A nanobody against a glutaredoxin domain-containing protein

Our target is a glutaredoxin domain-containing protein from unclassified Candidatus Aminicenantes, and its sequence may cover just one domain: MDYLLFAYPNCNKCETLKKRLAETETAYAEYNLTQTQGKAKIREFINVIKRDDKGAIILPTLVAHTQGIVRAVINSAEEFDGWSKSRG

Our starting binder is a nanobody of 115 residues: QVQLQESGGGLVQAGGSLRLSCAVSGITVSENDMYWYRQAPGKQRELVAIIMPGDLIVYADSAKGRFTISRDNTKNTVYLQMDNLKPEDTAVYYCNADSGGTHYWGQGTQVTVSS

Predicted starting complex, target first:
Amino acid sequence: MDYLLFAYPNCNKCETLKKRLAETETAYAEYNLTQTQGKAKIREFINVIKRDDKGAIILPTLVAHTQGIVRAVINSAEEFDGWSKSRG
Amino acid sequence: QVQLQESGGGLVQAGGSLRLSCAVSGITVSENDMYWYRQAPGKQRELVAIIMPGDLIVYADSAKGRFTISRDNTKNTVYLQMDNLKPEDTAVYYCNADSGGTHYWGQGTQVTVSS
């Protein structure tokens, strides 16, 4: 299971999720949406990313995948906990 | 030559609204990533919103639900509609474009929200 984290600087929810990932020793590649590489990367997942009722991307977004196949799209530390437990 | 020019700032009472404009030349707003940032005195510059090609939009938490980024491709202009303004929104607001990895900045427009 590989993880991609999409975030932006000074995002409190993003920092909360990063802290949880560190506490569980979960490796991830981080992509900053204020940078070209991060924006290009998130477009690879445009069809699975969750959006709010105004169409904006919900951040943070943690994509769990196996060899490019998306297994989960997670938007909070609480969602990560629930998903991790359900995997067993 | 890429140029960005912000306008629409000013003094407004709390609860009020302002619409900022960023007129762009030298690049096409529909094909590039466009940003609003703000910087209050004594604070670091912070993201407000991003609009990317295909109308892919990001809001910082401080803007969510109150601010709306948009663009008019025929005028090559990006907007920030700011509603329910709070004194904490007082800052210089900057437009920025990321074209090919190069960031271009406007000069900023002052927004002051009185209590």

We number each chain sequentially, without an antibody numbering scheme. Every structure and binding effect here is inferred by computation, and none has been observed.

Let's look at the site. The target presents K13, T36, K39 and R43 on helices, and Y8, L33, T34, Q35, I46, R51, K54, G55, A56, I57 and L59 on loops, so positive charges sit beside hydrophobic patches. At the start, the binder's CDR1 and CDR3 meet the target around T34, T36 and K39. CDR2 runs along the target's I57, and the framework rests against the target's Y8. Each variant is made from the best design so far, which we call the working design.

1. The Y35R variant's predicted binding parallels that of the working design. In CDR1, Y35 packs against the target's T34 and K39, and hydrogen-bonds to K39 and the T34 backbone. Arginine keeps the T34 contacts but puts a positive charge near K39, and the binder's D98 loses its hydrogen bond to the target's T36. We might expect a penalty, and the contacts don't tell us why none appears. We keep Y35.

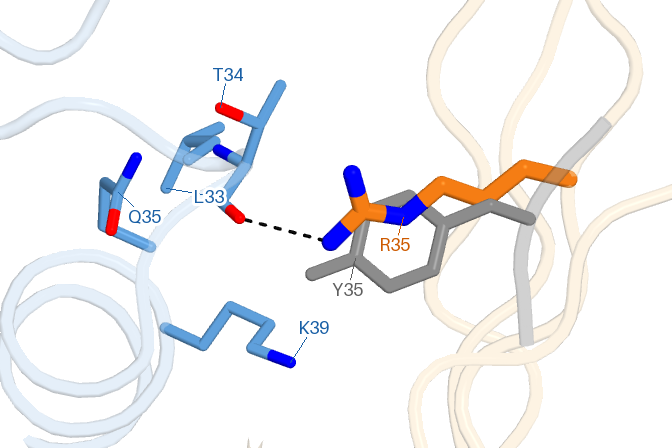
Y35R near the target's L33, T34, Q35 and K39, with the old side chain in gray, the new one in orange and target residues in blue. These views use one predicted model apiece and draw its polar contacts as dashes; only those that persist from model to model count as bonds in the text.

2. We build the D33V, L56V variant from the working design, and it is predicted to be the weaker binder. In CDR1, valine still touches the target's K39 but cannot form aspartate's salt bridge. In CDR2, the shorter V56 keeps the target's I46 and I57 but no longer reaches R43. The binder's D98 gains packing on K39, while its M52 loses that contact and its Y35 loses the bond to the target's T34 backbone. Either substitution could be responsible, and we keep neither.

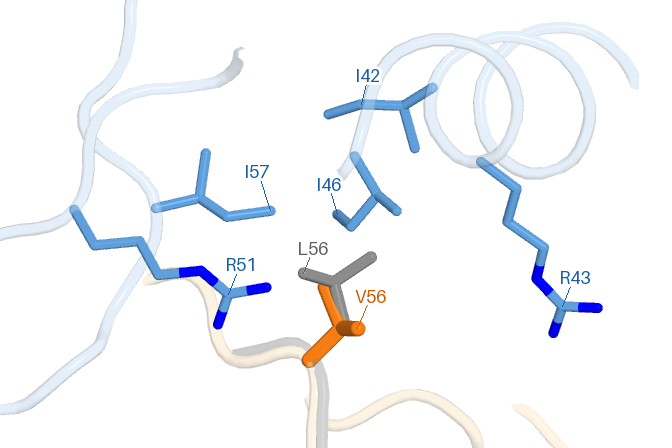
L56V with the target's I42, R43, I46, R51 and I57.

3. Now we assess D33I alone, and the model has it underperforming the working design by a wide margin. Aspartate pairs with the target's K39, but with isoleucine we get no reliable bound structure to inspect. A greasy side chain, branched close to the backbone, plausibly sits badly beside that lysine. D33 stays.

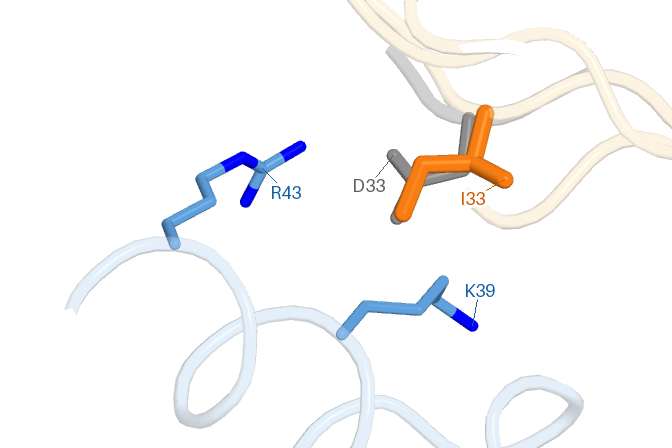
D33I with the target's K39 and R43.

4. Here is the P53F, D98E variant, predicted to bind far more readily than the working design. In CDR2, position 53 hydrogen-bonds through its backbone to the target's R43, before and after. In CDR3, glutamate repeats aspartate's hydrogen bond to the target's T36 and salt bridge to K39. Extra reach at 98 or a freer backbone at 53 might help, but the unchanged contacts don't explain the gain, and we cannot divide the credit. Both substitutions enter the working design.

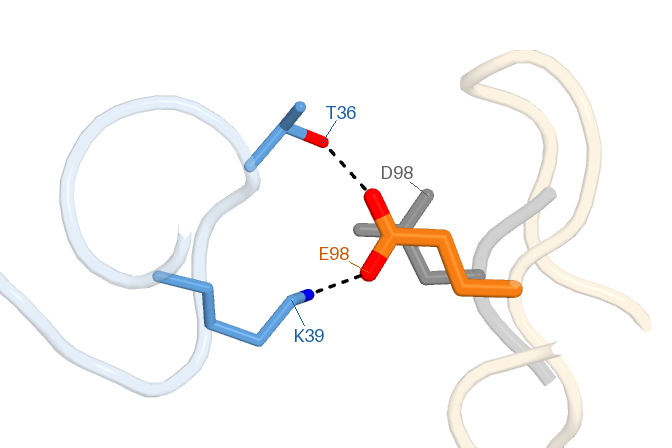
D98E with the target's T36 and K39.

5. With I50Y and I57T, both in CDR2, modelled binding falls far short of the working design. Beforehand, the binder's I50 packs on the target's T34, while the binder's I57 touches the target's A56 and pairs backbone to backbone with the target's own I57. Afterwards, the model cannot place the binder with any confidence. The tyrosine ring may be too large, but this pair alone cannot tell us. We set it aside.

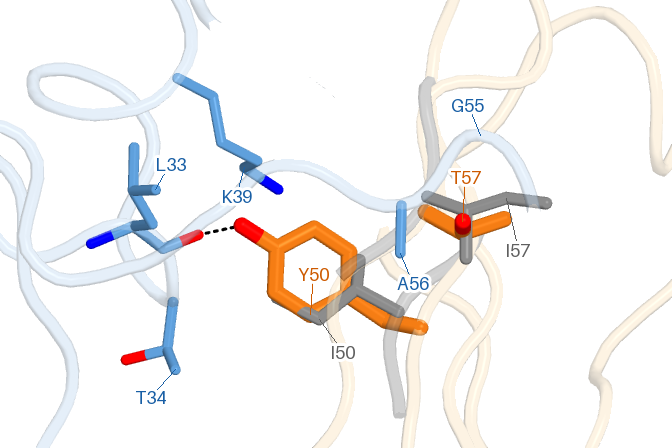
I57T and I50Y with the target's L33, T34, K39, G55 and A56.

6. Next we make I57T by itself, and it is predicted to be the stronger binder. Threonine preserves the backbone bond to the target's I57 but gives up packing on A56, and the binder's V58 loses touch with the target's L59. Those losses don't explain an improvement, though threonine suits an extended strand and may be more comfortable near water. The result points to I50Y, alone or in combination, as the previous variant's problem. We carry T57 forward.

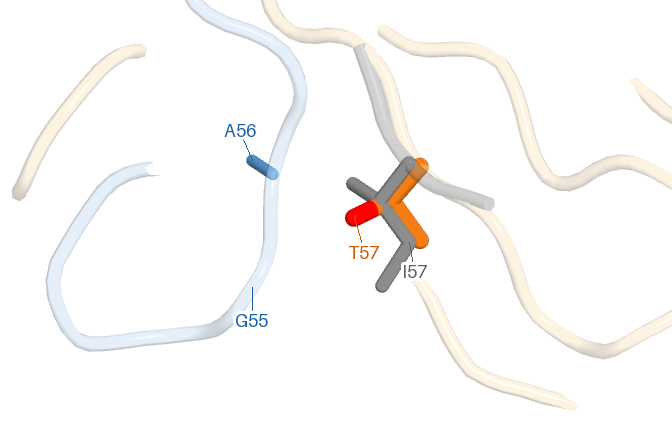
I57T with the target's G55 and A56.

7. We assess M52D with V58W, and the prediction is much worse than for the working design. Both lie in CDR2, where M52 rests against the target's K39 and V58 against the target's I57. The variant yields no dependable bound structure. Aspartate offers the lysine an opposite charge but removes a nonpolar surface, and tryptophan needs far more room than valine. Either could be at fault, so M52 and V58 remain.

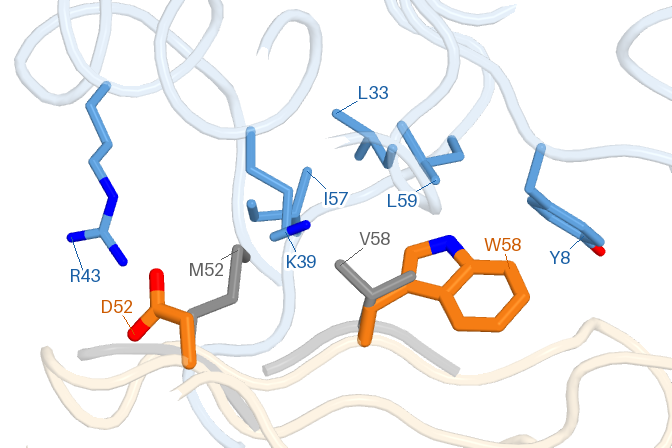
V58W and M52D, laid onto the earlier design's pose, with the target's Y8, L33, K39, R43, I57 and L59.

8. The Y35H variant is computed to associate more readily than the working design. Histidine retains tyrosine's hydrogen bond to the target's K39 and lets go of T34. Now watch the binder's E98: it gains packing on the target's Q35 and T36, and a hydrogen bond to the T36 backbone. We can infer that the smaller ring lets CDR3 settle closer. H35 joins the working design.

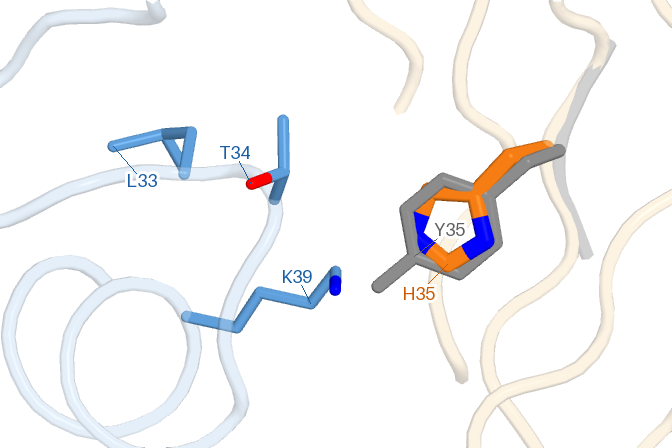
Y35H with the target's L33, T34 and K39.

9. For G54R, predicted binding is level with the working design. This CDR2 glycine only grazes the target's R43, and arginine finds no lasting partner. The binder's F53 gains packing on the target's I46 but loses its backbone bond to R43. In CDR3, E98 loses the target's Q35, and H103 loses a hydrogen bond to the target's T34 backbone. The new side chain probably faces solvent, and we keep glycine.

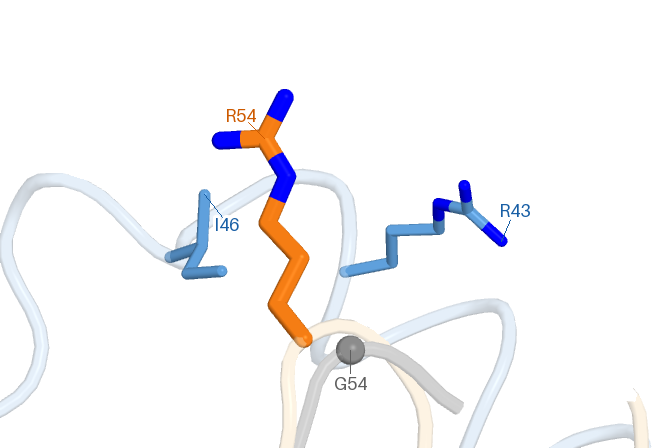
G54R with the target's R43 and I46.

10. Built from the working design, G101T is predicted to be neither stronger nor weaker. Glycine and threonine alike just brush the target's T36 from CDR3. The neighbouring binder residue, G100, gains a backbone hydrogen bond to T36, with no evident benefit. This looks like the edge of the interface, and G101 stays.

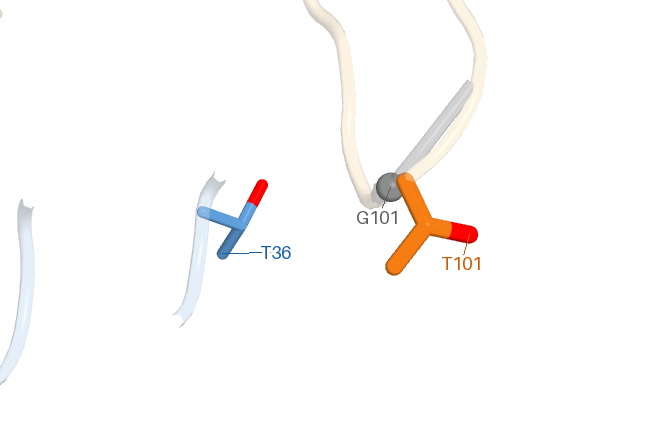
G101T with the target's T36.

11. Assessing E98Y, we find it greatly underperforms the working design in the model. Glutamate packs on the target's Q35 and T36, hydrogen-bonds to T36 and its backbone, and forms a salt bridge with K39. Tyrosine keeps only the packing on T36, and the binder's H103 loses its bond to the target's T34 backbone. A bulky, rigid ring may simply fit this polar spot poorly. We keep E98.

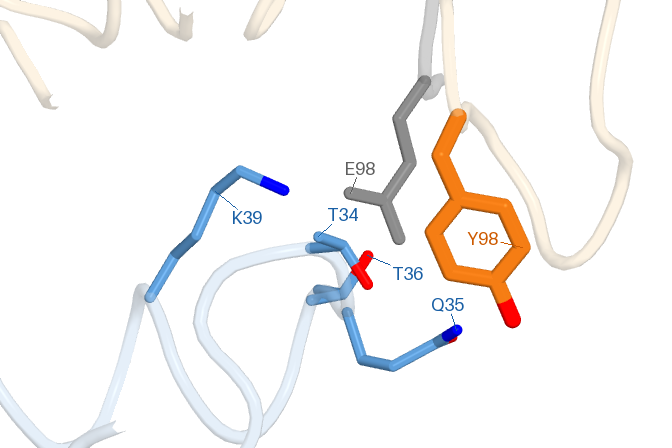
E98Y with the target's T34, Q35, T36 and K39.

12. The D33Y, F53Q variant is expected to bind about as readily as the working design. By now D33 packs on the target's K39 without a salt bridge, and tyrosine keeps that contact while adding T36. Q53 preserves the backbone bond to the target's R43 but loses phenylalanine's packing there. The binder's I50 shifts from the target's T34 to K39. Gains and losses may cancel, but position 33 evidently need not be acidic in this setting. We adopt neither substitution.

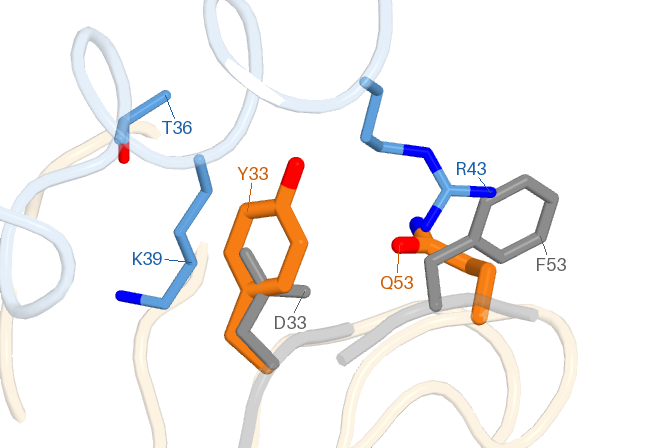
D33Y and F53Q with the target's T36, K39 and R43.

13. The L56M variant's computed binding matches the working design's. Both side chains pack on the target's I46, R51 and I57, although the binder's F53 loses its backbone bond to the target's R43. Methionine is hydrophobic and similar in size to leucine, so it presumably does the same job. L56 stays.

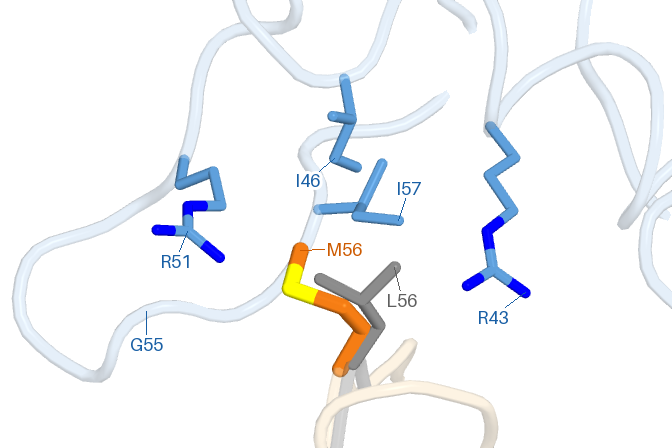
L56M with the target's R43, I46, R51, G55 and I57.

14. We combine F53D with E98N, and the predicted binding is neither stronger nor weaker. D53 keeps the backbone bond to the target's R43 but not the packing. N98 keeps only a hydrogen bond to the target's T36, and the binder's H103 again releases the target's T34. An acid near R43 might offset the lost salt bridge to K39, or that bridge may matter little. The working design is unchanged.

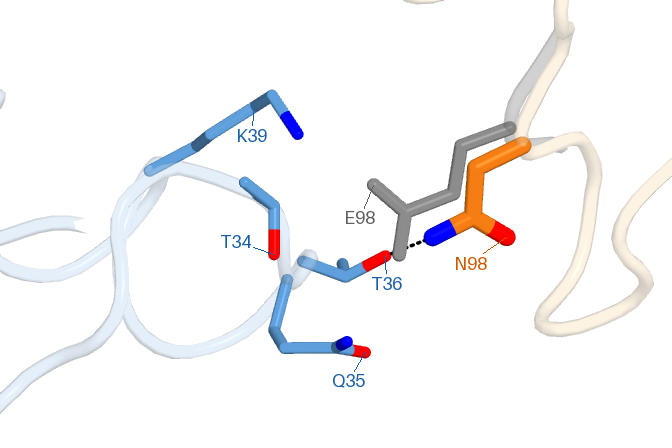
E98N with the target's T34, Q35, T36 and K39.

15. We assess Y59P, at the end of CDR2, and it is predicted to perform far below the working design. Proline still touches the target's A56, as tyrosine does, but the binder shifts position. Its I50 loses the target's L33 and T34, and its F53 loses the bond to R43. New contacts, from the binder's F53, G54 and V58 to the target's I46, R51 and Y8 respectively, don't compensate. Proline has no backbone NH and probably distorts this strand. We keep Y59.

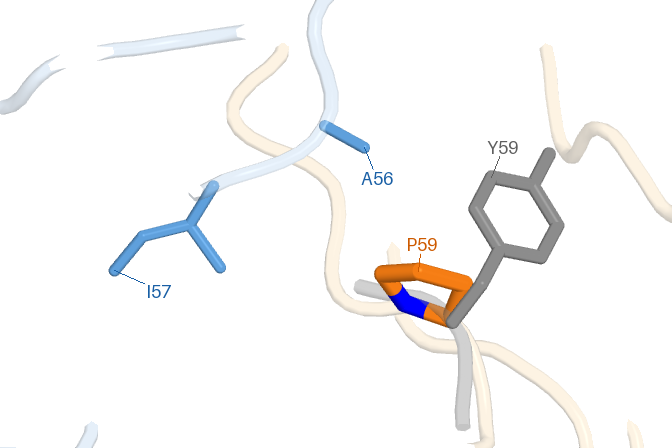
Y59P with the target's A56 and I57.

16. The E98S variant is modelled to associate as readily as the working design. Serine makes only glancing contact with the target's T36, giving up glutamate's packing, hydrogen bonds and salt bridge, and the binder's H103 loses its bond to the target's T34. So those contacts look dispensable here, which suggests that tyrosine's trouble at 98 is its bulk. E98 stays.

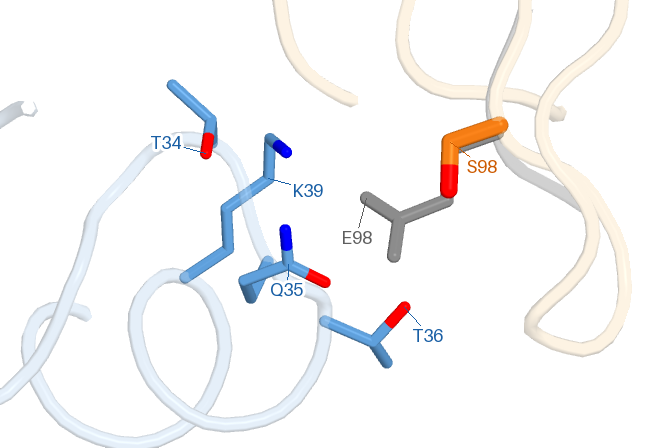
E98S with the target's T34, Q35, T36 and K39.

Our best design carries Y35H, P53F, I57T and D98E, has a confidently modelled interface, and is predicted to bind far better than the start: QVQLQESGGGLVQAGGSLRLSCAVSGITVSENDMHWYRQAPGKQRELVAIIMFGDLTVYADSAKGRFTISRDNTKNTVYLQMDNLKPEDTAVYYCNAESGGTHYWGQGTQVTVSS

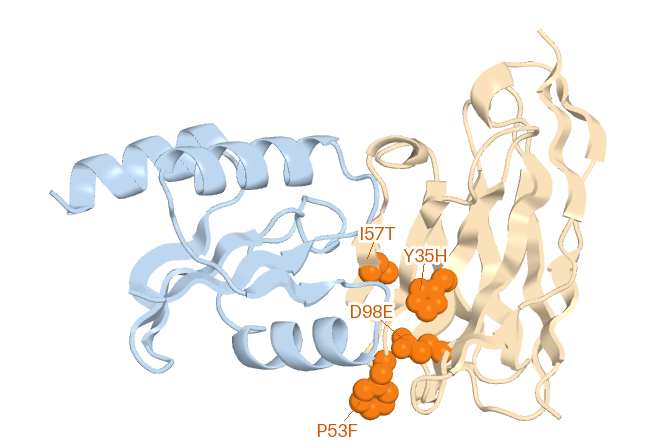
The whole final complex, with the target in pale blue, the binder in pale orange and side chains that differ from the start as orange spheres.

So what does this target want? The predictions favor a CDR2 that pairs its backbone with the target's I57, with threonine preferred to isoleucine at binder position 57. Around it they favor hydrophobic packing: the binder's I50 on the target's L33 and T34, M52 on K39, V58 on I57 and L59, and leucine or methionine at 56 on I46, R51 and I57. The framework's L47, A60 and D61 meet the target's Y8 and are untested.

Near the target's T36 and K39, the predictions favor histidine at binder position 35 and a polar, nonaromatic residue at 98. F53 and E98 bring a large predicted gain together, yet each can later be replaced at little apparent cost. Binder positions 54 and 101 tolerate the changes tried.

In the binder, the predictions argue against isoleucine at 33, tyrosine at 98, proline at 59 and probably tyrosine at 50. They also disfavor D33V with L56V, and M52D with V58W, though only as pairs. Overall, they favor side chains that fit the space and preserve the CDR2 backbone more clearly than they favor matching the target's positive charges.